Q: Which surface does the binder cover on this target, a UBN2 domain-containing protein from Nicotiana?

The target sequence, possibly one domain of the protein: MTVVQVNNKARNLLYNAISGEEYEKISSCNTTKEMWDKLEVTYEGTNKVKETHINMLVHDYELFQMKEGESIEEMFARFNKIISDLKAFGKPYSSGDQVRKVLRSLPTTWQTKVVTLESQDLNKLSYDELRGELIAFEKTHFKKTNQEEIAKENGT

The starting design, a 91-residue minibinder: SELIEELEEKAEALEELMDRLKDSDDPIMQELYSNVSTVYELVQKLIEKLEEDPDDEEVIEISEDVIALAEDLIELVGLILAAAEDDDDNN

A: Its second and third helices cover a mostly helical stretch from target Met35 to Asp60, and also reach target Leu14. The surface mixes hydrophobic side chains with threonines and charged residues. Nothing here comes from an assay: the structures and all effects on binding are computed. Each variant is compared with the template, the best design so far.

Q: Binder Leu42 packs on target Val49, Thr52 and His53, and binder Glu75 forms a salt bridge with target Lys38. Evaluate L42K/E75V: better binder, worse binder, or equivalent?

A: A far worse binder, by prediction. The variant cannot be placed on the target with confidence, so its contacts are unknown. Putting a charge in a packed site and removing a salt bridge could both be costly, and their effects can't be separated.

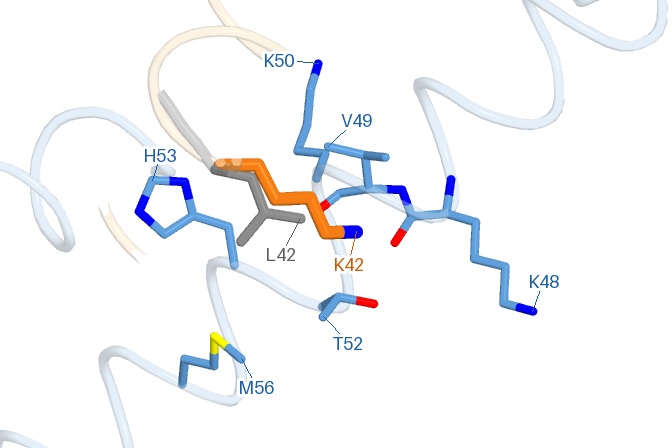
L42K laid onto the earlier pose near target Val49, Thr52, His53 and Met56, with the old side chain gray, the new one orange and target residues blue. Only one of the repeated predictions is pictured each time, with dashes for its possible hydrogen bonds; some don't hold up in repeat predictions, and the text doesn't count them.

Q: Binder Asn35 rests on target Tyr43 and Thr46, hydrogen bonding to the latter. Would an N35M variant beat the template?

A: Most likely, yes, the predictions say. The pose shifts, and methionine gives up the hydrogen bond but packs on target Thr42, Tyr43 and Thr46. A flexible, nonpolar chain probably suits the ring and threonine methyl groups better than an amide does. N35M joins the template.

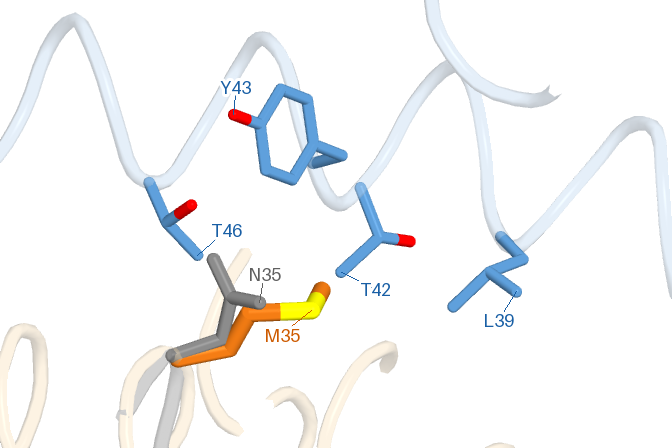
N35M beside target Leu39, Thr42, Tyr43 and Thr46.

Q: Back to binder Leu42, against target Val49, Thr52 and His53. Is L42M a stronger or weaker binder than the template?

A: Much weaker, as modelled. Methionine keeps those partners and adds target Met56, but the pose moves and binder Lys49 comes off Met56. The contacts hardly explain so large a drop; leucine's compact, branched shape may matter as much as its hydrophobicity.

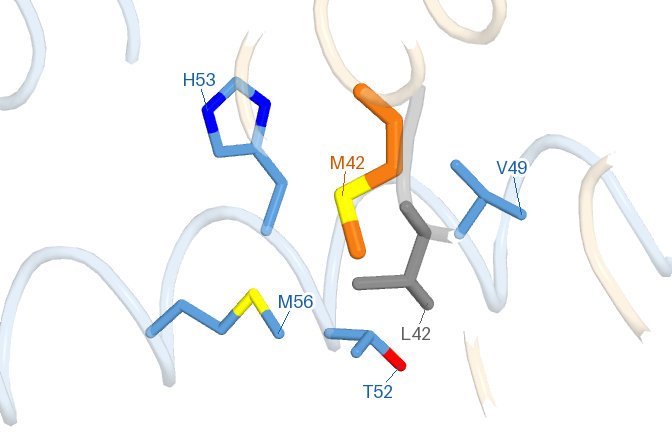
L42M with target Val49, Thr52, His53 and Met56.

Q: Binder Met35 lies on target Thr42, Tyr43 and Thr46, while binder Asp87, in a loop, has no steady partner. How does M35Y/D87G rate?

A: It is predicted to be far worse. Tyrosine keeps target Tyr43 and Thr46 but misses Thr42, and Gly87 makes no steady contact. Binder Val39 and Leu69 lose target Thr46, though binder Thr38 gains it and binder Glu31 pairs with target Lys9. The ring may disturb the packing around Thr46, but the glycine could contribute too.

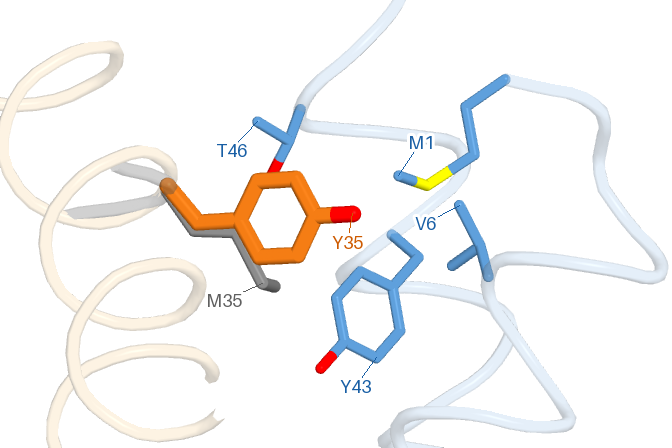
M35Y with target Met1, Val6, Tyr43 and Thr46.

Q: Binder Glu31 only grazes target Tyr43, and binder Lys45 has a salt bridge to target Asp60. If E31I/K45Y were built, would it beat the template?

A: Most likely; it is computed to bind better. Ile31 packs on target Tyr43. Tyr45 lies against target His53, Met56 and Leu57, hydrogen bonding to Asp60 and the Met56 backbone. Binder Ile62 gains Met56 as binder Lys49 leaves it. Both swaps plausibly bury more nonpolar surface, with tyrosine retaining a polar link, but neither can be credited alone. Both enter the template.

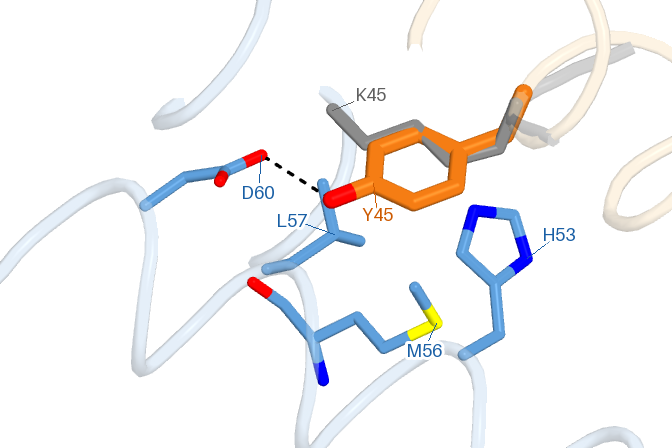
K45Y among target His53, Met56, Leu57 and Asp60.

Q: Binder Thr38 sits against target Val49 and Lys50. Is T38I stronger or weaker?

A: Neither; it is predicted to be about on par. Isoleucine keeps both partners and adds target Thr46. Either branched side chain seems adequate, and the template keeps threonine.

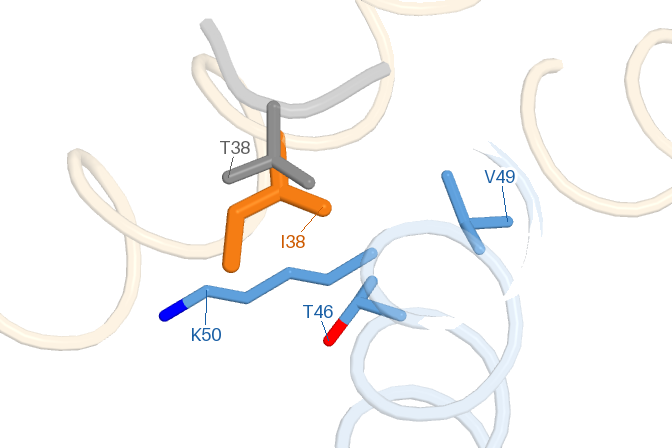
T38I next to target Thr46, Val49 and Lys50.

Q: Binder Asp86 is a loop residue with no lasting target contact. Evaluate D86Y: better, worse, or equivalent?

A: Equivalent, as computed. Tyrosine finds no steady partner either, which probably explains the tie. The pose shifts, bringing binder Ile28 onto target Ile18 and taking binder Thr38 off target Val49.

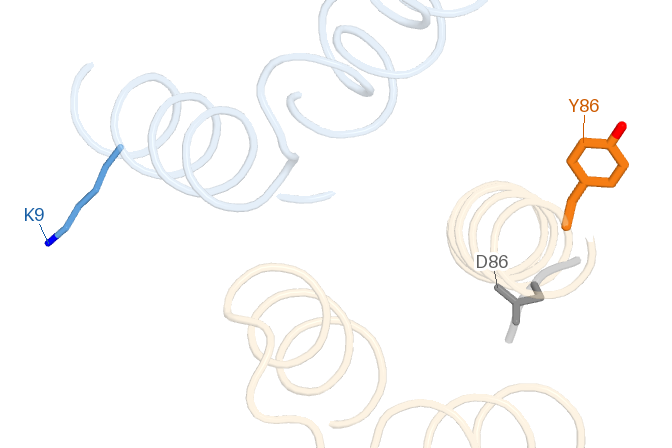
D86Y shown with target Lys9.

Q: Binder Ala83, in the third helix, makes no regular contact with the target. Would A83S outdo the template?

A: Probably not; they are expected to be even. Although the pose moves, serine also stays clear of the target, so its hydroxyl apparently has nothing to offer.

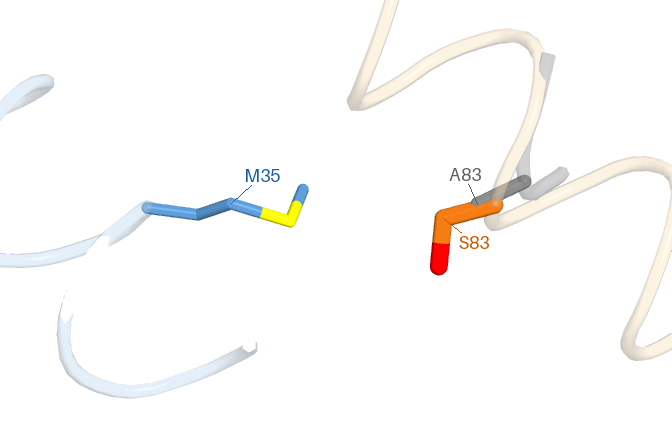
A83S shown with target Met35.

Q: Binder Leu69 packs on target Thr42, Gly45 and Thr46. Does L69Q come out stronger or weaker?

A: Neither, in the predictions. Glutamine only brushes target Gly45 and Val49. In a shifted pose, binder Ile31 gains target Leu14 and binder Val39 gains target Val49, while binder Leu76 loses target Met35. The new packing may offset what is lost. Leucine stays.

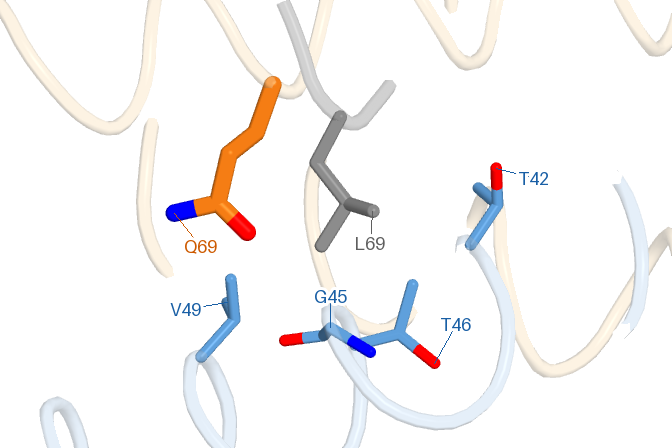
L69Q facing target Thr42, Gly45, Thr46 and Val49.

Q: In the current template, binder Met35 touches target Leu39, Thr42, Tyr43 and Thr46. What is the verdict on M35W?

A: A worse binder, by prediction. Tryptophan reaches the same residues, but binder Val39 loses target Thr46, and binder Leu69 loses target Thr42 and Thr46. The bulky ring probably holds its neighbours away from the target helix.

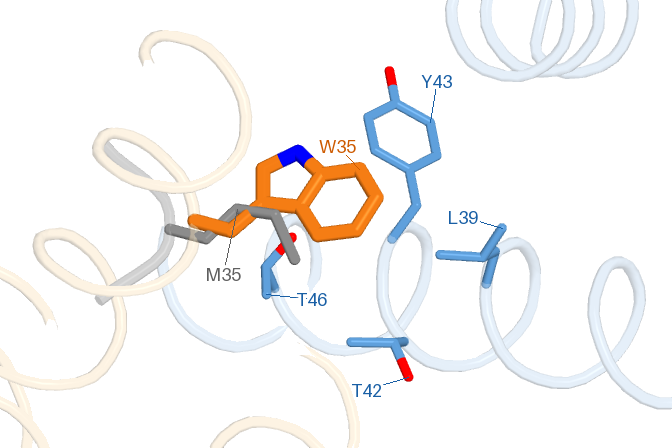
M35W against target Leu39, Thr42, Tyr43 and Thr46.

Q: Binder Val39 rests on target Thr46, and binder Ala84 has no steady contact. Assuming V39Y/A84W were built, would it beat the template?

A: Probably not; it is predicted to fall short. Tyr39 touches target Thr46 and Val49, and Trp84 finds no partner. Binder Thr38 gains Thr46, but binder Leu69 loses target Thr42, Gly45 and Thr46. Crowding by tyrosine is plausible, though the swap is not isolated, and L69Q gave up much of that packing without a penalty.

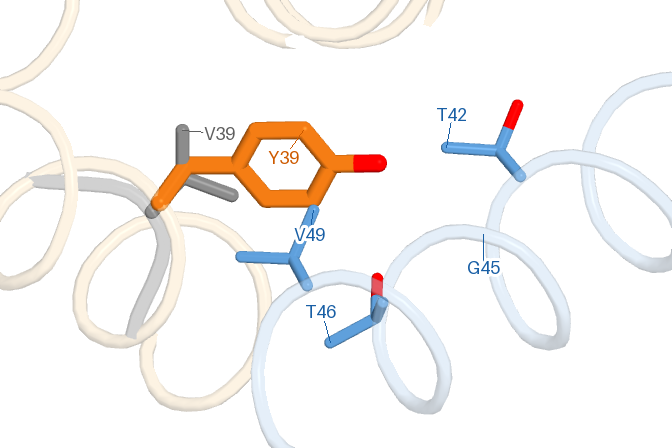
V39Y with target Thr42, Gly45, Thr46 and Val49.

Q: Binder Glu52, in the second helix, just skims target Lys67. Is E52P stronger or weaker than the template?

A: About on par, as modelled. Proline has no steady contact, the pose shifts, and binder Leu76 leaves target Met35. Proline usually disrupts helices, but may be tolerated this close to the helix end.

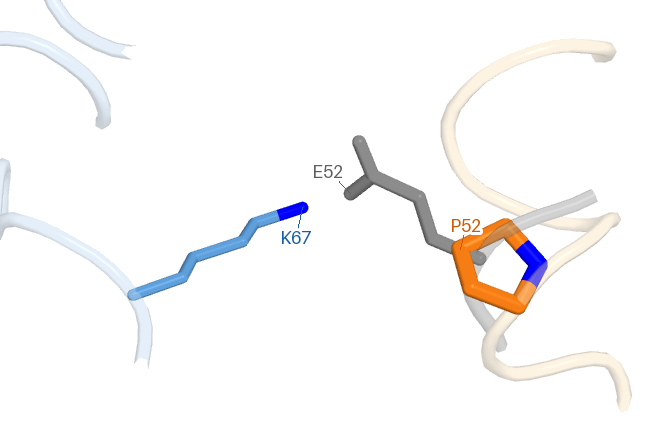
E52P shown with target Lys67.

Q: Binder Asp72 packs on target Lys38, while binder Ala83 has no steady partner. Evaluate D72E/A83S: better, worse, or equivalent?

A: Predicted to be equivalent. Glu72 still packs on Lys38, and Ser83 lightly touches target Ile18. Since A83S alone is also neutral, either acidic residue seems to serve at binder position 72.

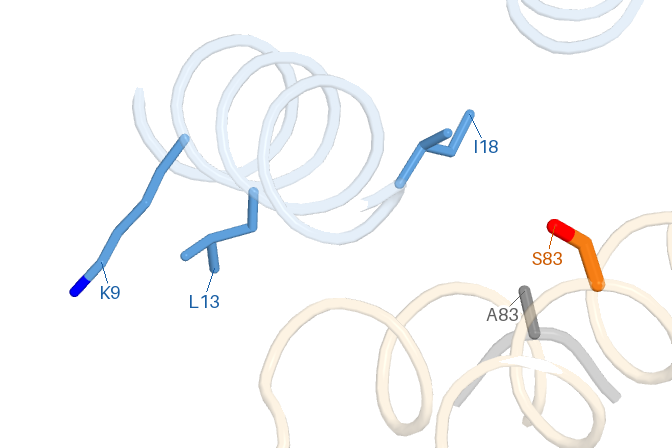
A83S, from the D72E/A83S variant, with target Lys9, Leu13 and Ile18.

Q: Starting again from that unengaged binder Ala83, would A83I beat the template?

A: Probably not; the computed result is a tie. Isoleucine grazes target Ile26 and Met35, and binder Leu79 picks up the same methionine. The position is probably too peripheral for either serine or isoleucine to matter.

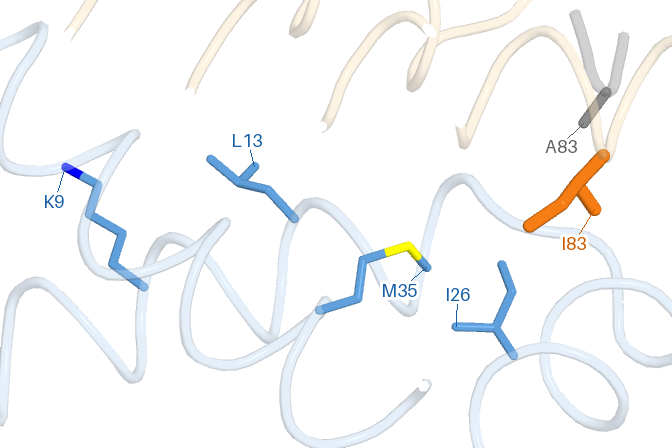
A83I with target Lys9, Leu13, Ile26 and Met35.

Q: Binder Met35 spans target Leu39, Thr42, Tyr43 and Thr46. Is M35F stronger or weaker?

A: Weaker, by prediction. The pose shifts, and phenylalanine holds only target Tyr43 and Thr46. Binder Thr38 gains Thr46, while binder Val39 and Leu69 lose it, as they do with tyrosine and tryptophan here. This suggests that rigid rings fit poorly where methionine can bend around its neighbours.

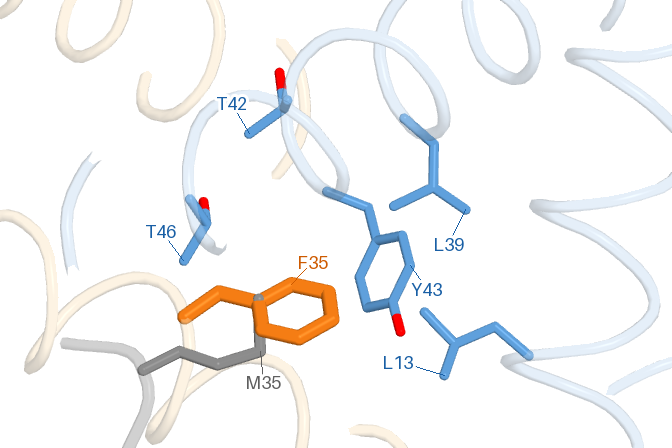
M35F with target Leu13, Leu39, Thr42, Tyr43 and Thr46.

Q: Binder Ile62 packs on target Thr52 and Met56. Evaluate I62Y: better, worse, or equivalent?

A: Worse, as computed. Tyrosine keeps both partners, and it and binder Leu69 gain target Val49. But the pose shifts: binder Thr38 loses Val49, binder Leu42 loses target Thr52, and binder Leu46 loses target Met56. The larger side chain seems to make its contacts at the second helix's expense.

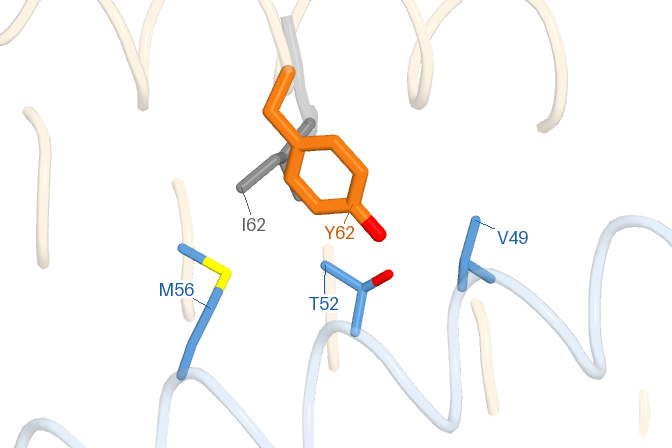
I62Y against target Val49, Thr52 and Met56.

Q: Which design is best overall?

A: The template carrying E31I/N35M/K45Y. It is predicted to bind far better than the starting design, with a confidently modelled interface.

Its sequence: SELIEELEEKAEALEELMDRLKDSDDPIMQILYSMVSTVYELVQYLIEKLEEDPDDEEVIEISEDVIALAEDLIELVGLILAAAEDDDDNN

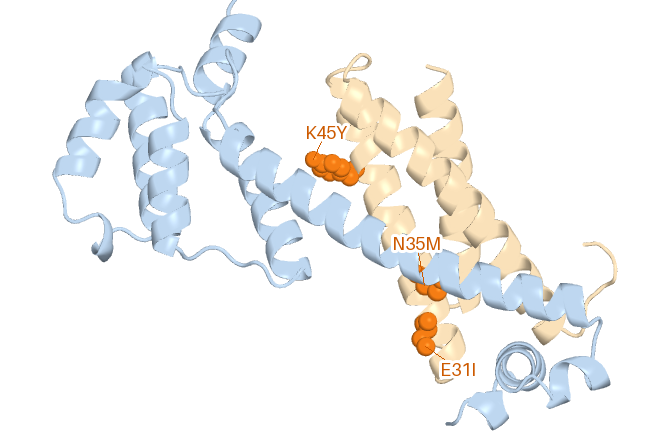
The final complex, with the target pale blue, the binder pale orange and the side chains that differ from the start as orange spheres.

Q: What does this target want from a binder?

A: The predictions favor close nonpolar packing along the target helices, led by the binder's second helix. They favor flexible methionine at binder position 35, over target Leu39, Thr42, Tyr43 and Thr46, and leucine at binder position 42, against target Val49, Thr52 and His53. Binder Ile31 and Tyr45 are favored as a pair: the first covers target Tyr43, and the second combines packing on target His53, Met56 and Leu57 with a hydrogen bond to Asp60, which also forms a salt bridge with binder Lys49.

Modest aliphatic side chains complete the modelled interface, including binder Val39, Leu46, Ile62, Leu73 and Leu76. Binder positions 38, 52, 69, 72, 83 and 86 tolerate the swaps tried, without predicted gain.

The predictions argue against aromatic rings at binder positions 35 and 62, and against even a similar hydrophobic replacement for Leu42. Lysine at 42 and tyrosine at 39 are suspect too, though each appears only alongside another swap. An added contact is a poor guide by itself, especially when neighbouring residues lose theirs.